Client: The target is a pyridoxamine 5'-phosphate oxidase-related, FMN-binding protein from Bacteria.
Target sequence: MNEVFSILQQNPVVGFATVDEHGNPQARAFQVMLIEDGKIYFCTGSGKCVYQQIQTHPYVAFTVTSPQYVSVRVEGTTQFVDDLALKERILEKNPTVKAIYQSADNPVFKIFYLEHGKAEIFDLSTLPPKRQNFTF
Starting antibody, VH and VL: VH: QVQLQQPGTELVNPGASLKMSCKTSGYTFTHYYIHWVKQTPGQGLEWIGAILAKHGEISYSQKFKGKATLTTDTSSSTAYMQLSSLTSEDSAVYYCARRYYNSFKYWGQGTSVTVSS VL: QIVLTQSPSSLAVSVGEKVTLSCKSSQSLDSGIEGDTLLAWYQQKSGRSPKLLLHWAGTRASGVPDRFTGSGSGTDFTLTISSVKAEDLAVYYCQQNLTMVKTFGGGTKLEIK

A model of the two together, with the target as the first chain:
């Protein structure tokens, strides 16, 4: 899993997939905010469709491919956390998040994470390509 | 229901200072920035700055540093903007606004300031 | 500071016509945080406060009619009014939300013939 975390830290903008109320796939870019204690953190707002999708169907997946053609896929169950100190740390480290949500006390500002699931590294930078699987 | 209330008009002399209010209701005052926006005929909307009461965090547009001073009174849920050394160029409508999410959803009705000798 | 340039500065159209307004940013307004493009559009009628029309480049605010649509990403954005009504007489502003220091475009005045 440390290899997965390293790739995500170097390539934090991922394609993030959810399931809507009709069972249809939905996707958008999400940025990994923080990786800490085996948890991969993201943020969103409570007024967005993706927030309702995750609340209704918390099993999600995301992927990123580095410029060197190393791909990571992660899937797992999300949990929201209401942690003011964590929100303040995210705002301090991420000026764009601060510009969007402005205050850790903003009730629309939501933090969630994946702690358990499956991950895959698919490394196309080598011949033959290499594949590694993880459970976390 | 979120509301921002501003005085309607202010007539002031050149060289004076003016402190205008933005009284808020319908939300937790300390959780959101209050933003200030200047509007002149022909120049449109200009962002002045913003203040967050909880931590005293203030951000100014470079153009308005030294001209505008932002303060708050948490006990009355009121934000203030003081304009110093008024000239005819300060004659404008001044709005306070609060964001919902990433947009200015809530606006005061504006304070029309006329600087005349 | 991010500069927004709106065009045209003004135009006059008849009721029922299609109108397209332009806003160009000096830098990309795309955000990787949540996949949003951080541009808003406001309508301001004479003597009134600005009213939020669109946010995230193309998402209508609550209560905004379907004839208002927005598009664009990166640096180039448009607001389209598919069939103009007399009540659409206003000045239209774009505004970037990527940075703490906010900036507005110069506005486009829409007049109805």
């Amino acid at each position: 899993m440390n290899e997965v975390f390293s790739i995500l830290q170097q390539n934090p903008v991922v394609g993030f997939a959810t399931v809507d109320e009709h069972g249809n796939p939905q996707a958008r870019a999400f940025q990994v905010m923080l990786i800490e204690d085996g948890k991969i953190y993201f943020c969103t707002g409570s007024g967005k469709c993706v927030y309702q999708q995750i609340q209704t169907h918390p099993y999600v997946a995301f992927t990123v491919t580095s410029p060197q053609y190393v791909s990571v896929r992660v899937e797992g169950t999300t949990q929201f956390v209401d942690d003011l100190a964590l929100k303040e740390r995210i705002l301090e480290k991420n000026p764009t998040v601060k510009a969007i949500y402005q205050s850790a006390d903003n009730p629309v500002f939501k933090i969630f994470y994946l702690e358990h699931g499956k991950a895959e590294i698919f490394d196309l930078s080598t011949l033959p390509p290499k594949r590694q699987n993880f459970t976390f | 229901q979120v509301q921002l209330q501003q005085p309607g008009t202010e007539l002031v002399n050149p060289g004076a200072s003016l402190k205008m209010s933005c009284k808020t209701s319908g939300y937790t005052f300390t959780h959101y920035y209050i933003h200030w926006v200047k509007q002149t005929p022909g120049q449109g909307l200009e962002w002045i700055g913003a203040i967050l009461a909880k931590h005293g965090e203030i951000s100014y547009s470079q153009k308005f540093k030294g001209k505008a001073t932002l303060t708050t009174d948490t006990s009355s849920s009121t934000a203030y903007m003081q304009l110093s050394s008024l000239t005819s160029e300060d004659s404008a409508v001044y709005y306070c606004a609060r964001r919902y999410y990433n947009s200015f959803k809530y606006w005061g009705q504006g304070t029309s300031v006329t600087v005349s000798s | 500071q991010i500069v927004l340039t709106q065009s045209p500065s003004s135009l006059a159209v008849s009721v029922g016509e299609k109108v397209t307004l332009s806003c160009k940013s000096s830098q990309s307004l795309d955000s990787g945080i949540e996949g949003d493009t951080l541009l808003a559009w406001y309508q301001q009628k004479s003597g009134r406060s600005p009213k939020l029309l669109l946010h995230w480049a193309g998402t209508r605010a609550s209560g905004v009619p379907d004839r208002f649509t927005g598009s664009g990403s990166g640096t180039d954005f448009t607001l389209t009014i598919s069939s103009v009504k007399a009540e659409d007489l206003a000045v239209y502003y774009c505004q970037q939300n990527l940075t703490m220091v906010k900036t507005f475009g110069g506005g486009t005045k829409l007049e109805i013939k």
All structures and binding outcomes discussed here are computed, not measured.

Client: Is the VL G35→F variant predicted to bind the target more strongly?

Consultant: No, it is predicted to bind far more weakly, so the starting design remains the current lead. Counting sequentially along each chain, G35 sits in CDR-L1, where its backbone hydrogen-bonds with the backbone of target A29. With F35 the modelled placement is too uncertain to read any contacts. A likely reason is size: a bulky ring replaces a residue with no side chain.

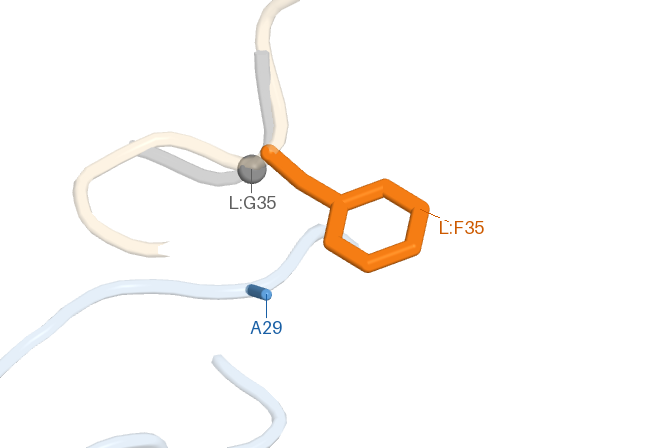
VL G35→F, with the old side chain in gray, the new one in orange and target A29 in blue. The close-ups each come from a single predicted structure, whose polar contacts are dashed; only those that persist from model to model count as bonds in the text.

Client: Would you tell me whether pairing VH Y33→F with VL E34→D is a gain or a loss for binding, in your view?

Consultant: Seemingly neither; the predictions rank it about level, and the current lead stays. In CDR-H1, F33 keeps the packing of Y33 against target Q102. In CDR-L1, D34 keeps the salt bridge to target K48 and the hydrogen bond to T44, but loses E34's packing and hydrogen bond to target Y101. D is one carbon shorter than E, which may explain the lost reach. The pair alone can't say what each change contributes.

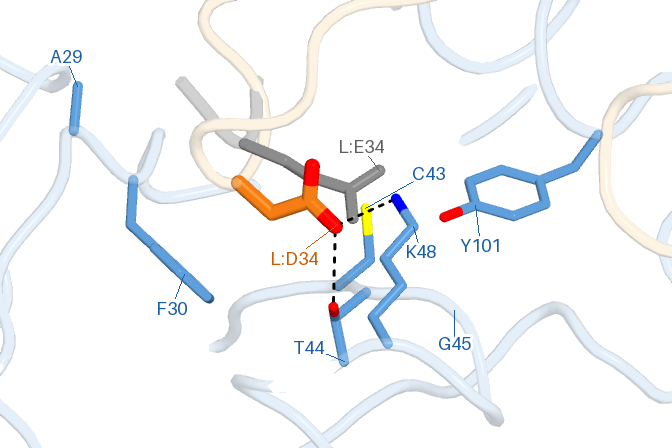
VL E34→D, with target A29, F30, C43, T44, G45, K48 and Y101.

Client: Would VH Y33→F alone, with VL E34 kept, be a gain or a loss for binding to the target?

Consultant: A gain, by prediction, and this design becomes the current lead. The ring still packs on target Q102, and VL M100 in CDR-L3 now packs there too. Y33 made no hydrogen bond to the target, so losing its hydroxyl probably costs little. Set beside the previous pair, this suggests that E34→D was cancelling the benefit.

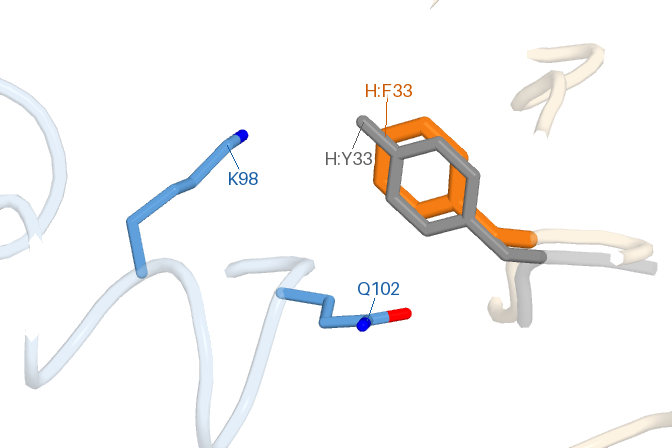
VH Y33→F, with target K98 and Q102.

Client: Is the VH Y32→R variant predicted to bind the target more strongly?

Consultant: No, it is predicted to bind much more weakly, and the current lead is unchanged. Y32, in CDR-H1, packs on target P107; R32 leaves that proline and packs on N106 instead. New hydrogen bonds appear elsewhere, from VH H31 to target D105 and from VH R99 to the backbone of A99, but they don't rescue the prediction. The likely loss is an aromatic ring well suited to a proline, traded for a flexible charged chain.

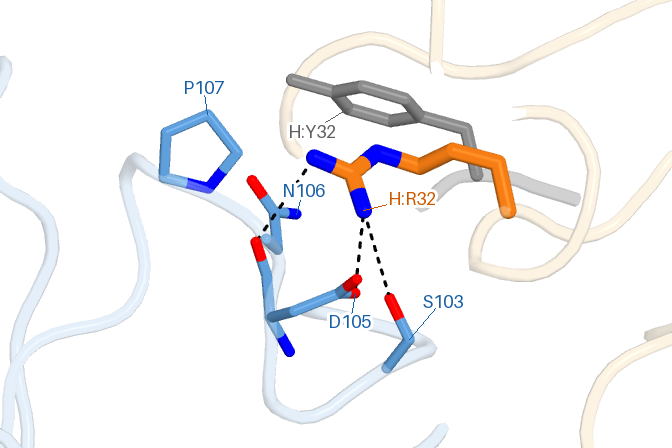
VH Y32→R, with target S103, D105, N106 and P107.

Client: Would you say whether VH Y100→W together with VL E34→N is a gain or a loss for binding?

Consultant: Seemingly a loss, and a large one in the predictions; the current lead stays. Y100, in CDR-H3, only grazes target V108. E34 does far more: it bridges to K48, hydrogen-bonds to T44, Y101 and the backbone of G45, and packs on F30. Neither new residue is placed with confidence. N lacks the negative charge that K48 pairs with, which may matter, but the two changes can't be separated here.

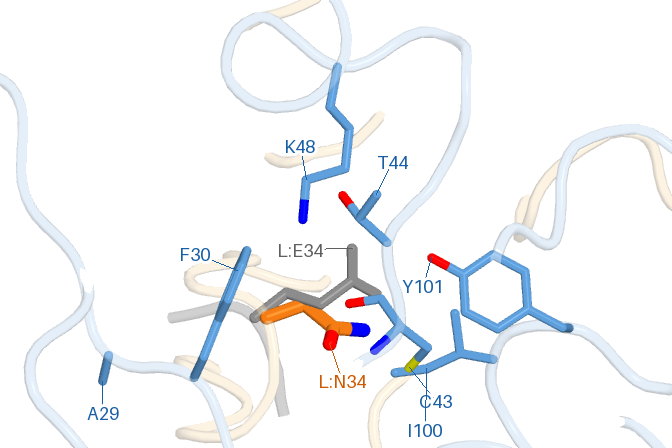
VL E34→N, with target A29, F30, C43, T44, K48, I100 and Y101.

Client: Would VH N102→M with VL D36→A be a gain or a loss for binding to the target?

Consultant: A loss, and a large one as modelled, so the current lead holds. N102, in CDR-H3, lightly touches target I100, while D36, in CDR-L1, forms a salt bridge with K48. Neither replacement settles into a reliable position. A can't carry the charge for that bridge, a plausible cost, though the share owed to M102 is unknown.

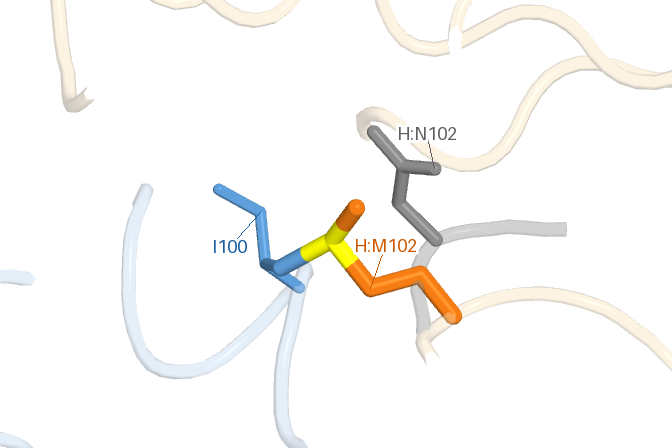
VH N102→M, with target I100.

Client: Is the VL G32→P variant predicted to bind the target more strongly?

Consultant: Yes, it is predicted to bind more strongly, and it becomes the current lead, with VH F33 retained. G32, in CDR-L1, shares a backbone-to-backbone hydrogen bond with target Q31. P32 keeps that bond and adds packing on V13, although neighbouring VL I33 no longer packs on I100. The added nonpolar surface against a valine probably helps.

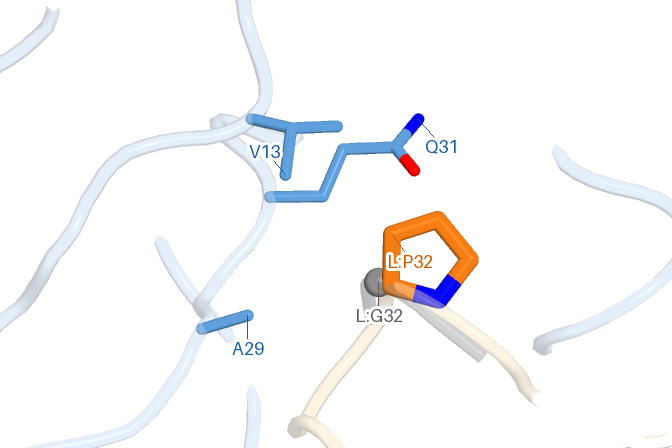
VL G32→P, with target V13, A29 and Q31.

Client: Would you tell me whether VL D30→F is a gain or a loss for binding, in your view?

Consultant: Seemingly a loss, predicted to be large; the current lead stays. D30, in CDR-L1, has no steady contact with the target, and F30 manages only a glancing touch on A29. Meanwhile, packing disappears elsewhere: VH N102 on I100, VL I33 on Q31 and VL M100 on Q102. The large ring may be disturbing the loop around it.

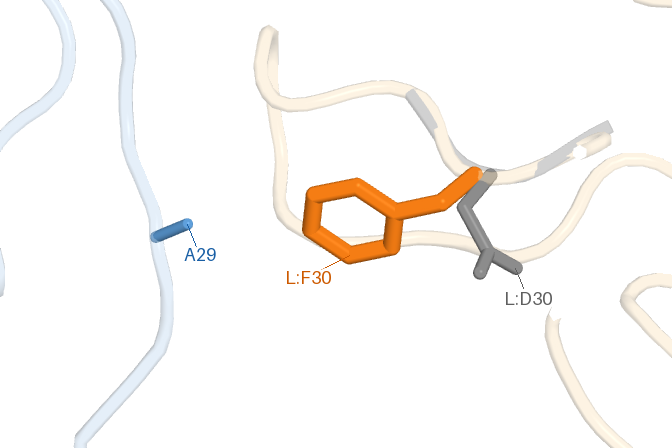
VL D30→F, with target A29.

Client: Would VH Y101→I be a gain or a loss for binding to the target?

Consultant: Neither one; the prediction is about level, and the current lead is kept. Y101, in CDR-H3, packs on target G45, G47, Y101 and V108 and hydrogen-bonds to the backbones of S46 and G47. I101 keeps only the packing on G47 and V108, as expected of a smaller side chain with no hydroxyl. Why so many lost contacts cost so little, the contacts don't explain.

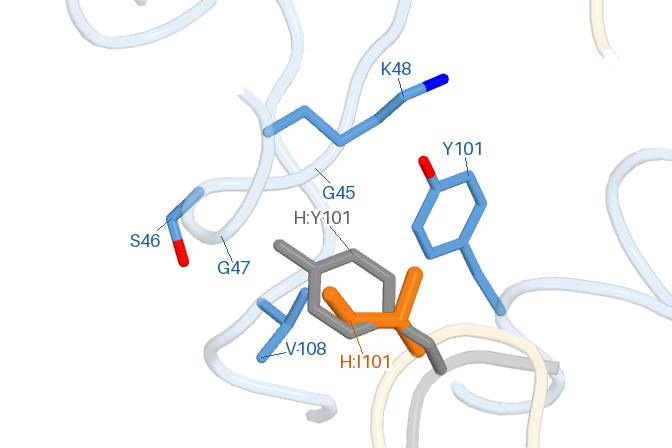
VH Y101→I, with target G45, S46, G47, K48, Y101 and V108.

Client: Is VL E34→D, now on its own, predicted to bind the target more strongly?

Consultant: No, it is predicted to bind far more weakly, and the current lead stands. D34 still bridges to target K48, hydrogen-bonds to T44 and packs on F30. It loses the hydrogen bonds to Y101 and the backbone of G45, along with packing on T44 and Y101. The charge survives, so the shorter side chain is the likely problem.

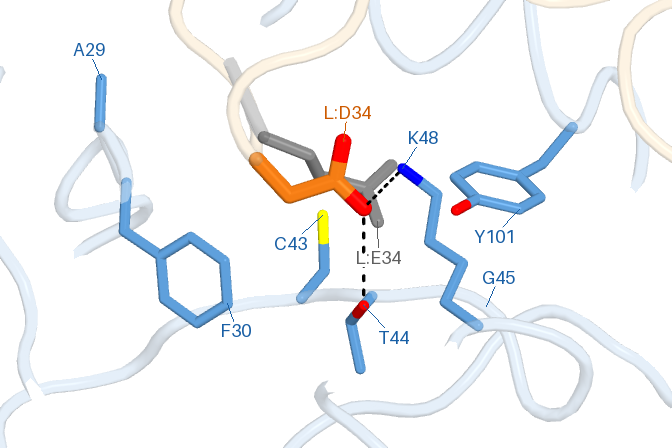
VL E34→D on the later lead, with target A29, F30, C43, T44, G45, K48 and Y101.

Client: Would you say whether VH Y32→F with VL G35→S is a gain or a loss for binding?

Consultant: Seemingly a wash in the predictions, so the current lead remains. F32 still packs on target P107. S35 packs on R28 and hydrogen-bonds to the backbone of A29 through its side chain, replacing G35's backbone-to-backbone bond. Both replacements are modest in size and keep the main contacts, which fits a level result for the pair.

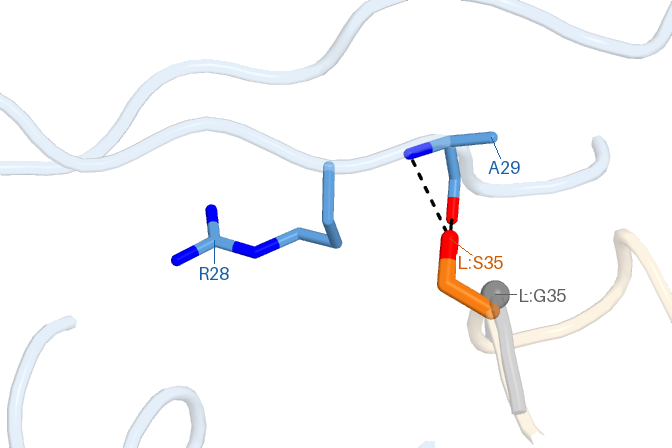
VL G35→S, with target R28 and A29.

Client: Would VL S31→L be a gain or a loss for binding to the target?

Consultant: A loss, predicted to be large; the current lead is unchanged. S31, in CDR-L1, barely meets target T96, and L31 packs on it properly. Yet next door P32 loses its backbone hydrogen bond with Q31, and VH K54 and N102 lose their packing on D105 and I100. The bulkier side chain seemingly gains one local contact at the expense of others.

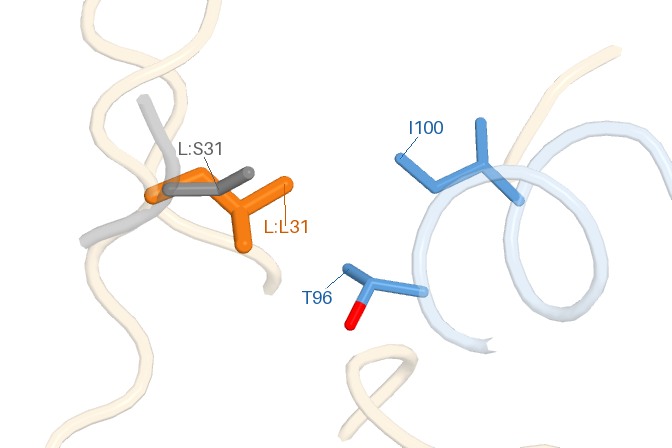
VL S31→L, with target T96 and I100.

Client: Is the VL E34→Y variant predicted to bind the target more strongly?

Consultant: No, it is predicted to bind much more weakly, and the current lead stays. Y34 has no dependable modelled position, so its contacts can't be read. What is at stake is E34's network with K48, T44, Y101 and G45. Y is aromatic but normally uncharged, so it can't replace the salt bridge to K48.

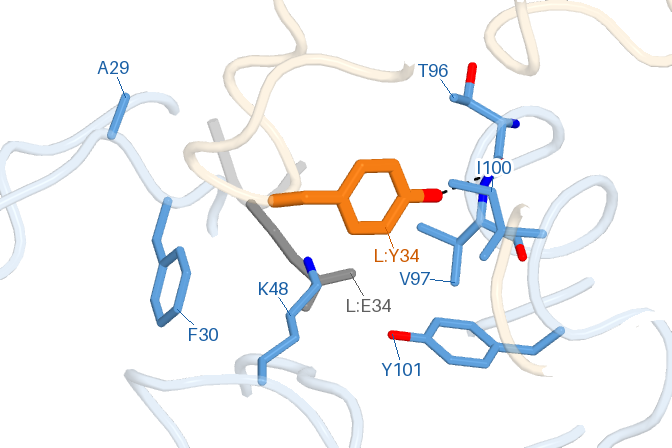
VL E34→Y, with target A29, F30, K48, T96, V97, I100 and Y101.

Client: Would you tell me whether VH R99→T with VH N102→S is a gain or a loss for binding, in your view?

Consultant: Seemingly a gain, by prediction, and this design becomes the current lead. Both positions are in CDR-H3. R99 lightly touches target A99 and Q102, and T99 only Q102. S102 keeps N102's packing on I100 and adds a backbone-to-backbone hydrogen bond there, while the backbone of VH Y101 gains one to Q102. Packing of VH K54 on D105 and VL K102's bond to the A99 backbone are lost. The small S may let the loop sit closer, but the pair doesn't show which change matters.

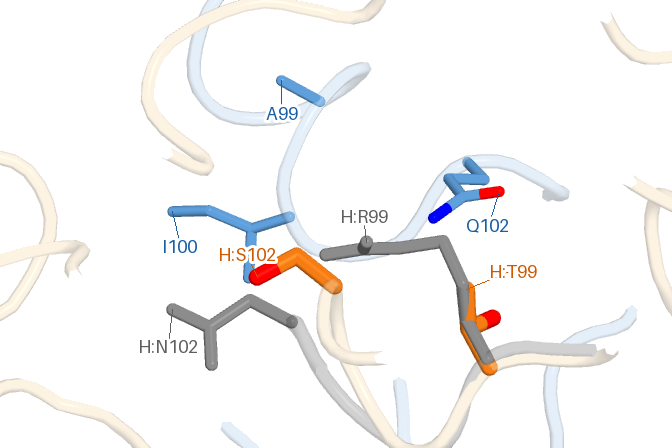
VH R99→T and N102→S, with target A99, I100 and Q102.

Client: Which design finishes best, and how does it compare with the start?

Consultant: That last one, predicted to bind far better than the start. It carries VH Y33→F, R99→T and N102→S, plus VL G32→P.
Final design, VH and VL: VH: QVQLQQPGTELVNPGASLKMSCKTSGYTFTHYFIHWVKQTPGQGLEWIGAILAKHGEISYSQKFKGKATLTTDTSSSTAYMQLSSLTSEDSAVYYCARTYYSSFKYWGQGTSVTVSS VL: QIVLTQSPSSLAVSVGEKVTLSCKSSQSLDSPIEGDTLLAWYQQKSGRSPKLLLHWAGTRASGVPDRFTGSGSGTDFTLTISSVKAEDLAVYYCQQNLTMVKTFGGGTKLEIK

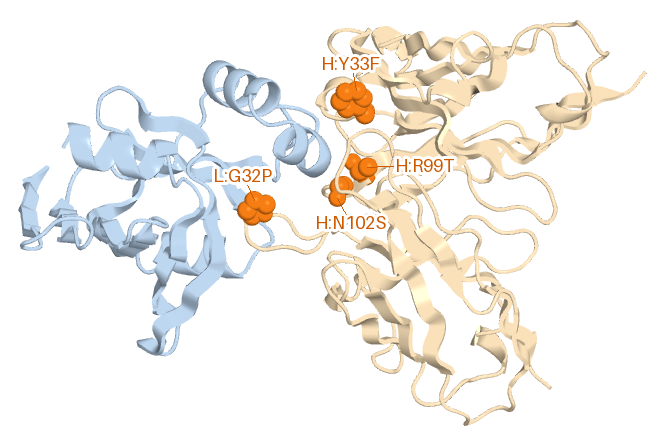
The whole final complex, target pale blue and binder pale orange, with the changed side chains as orange spheres.

Client: What, then, does this target want from a binder?

Consultant: The predictions favor E at VL 34 most clearly: its charge meets K48 and its length reaches Y101. D is too short, Y fails, and N fails in a pair. Nearby, D36 also bridges to K48, but its removal is tested only alongside another change.

Elsewhere in CDR-L1, they favor P at 32 against V13 and a small residue at 35, where F fails and S is tolerated in a pair. Bulk at 30 or 31 is best avoided.

On VH, they favor an aromatic at 32 for P107, not R, and F at 33 for Q102. At 101, Y and I look equivalent. At 102, small S sits in a favorable pair and larger M in a poor one, so the case for S is only suggestive.

The modelled salt bridges from VH K54 to D105 and VH E57 to K98 look worth keeping, though no change here tests them.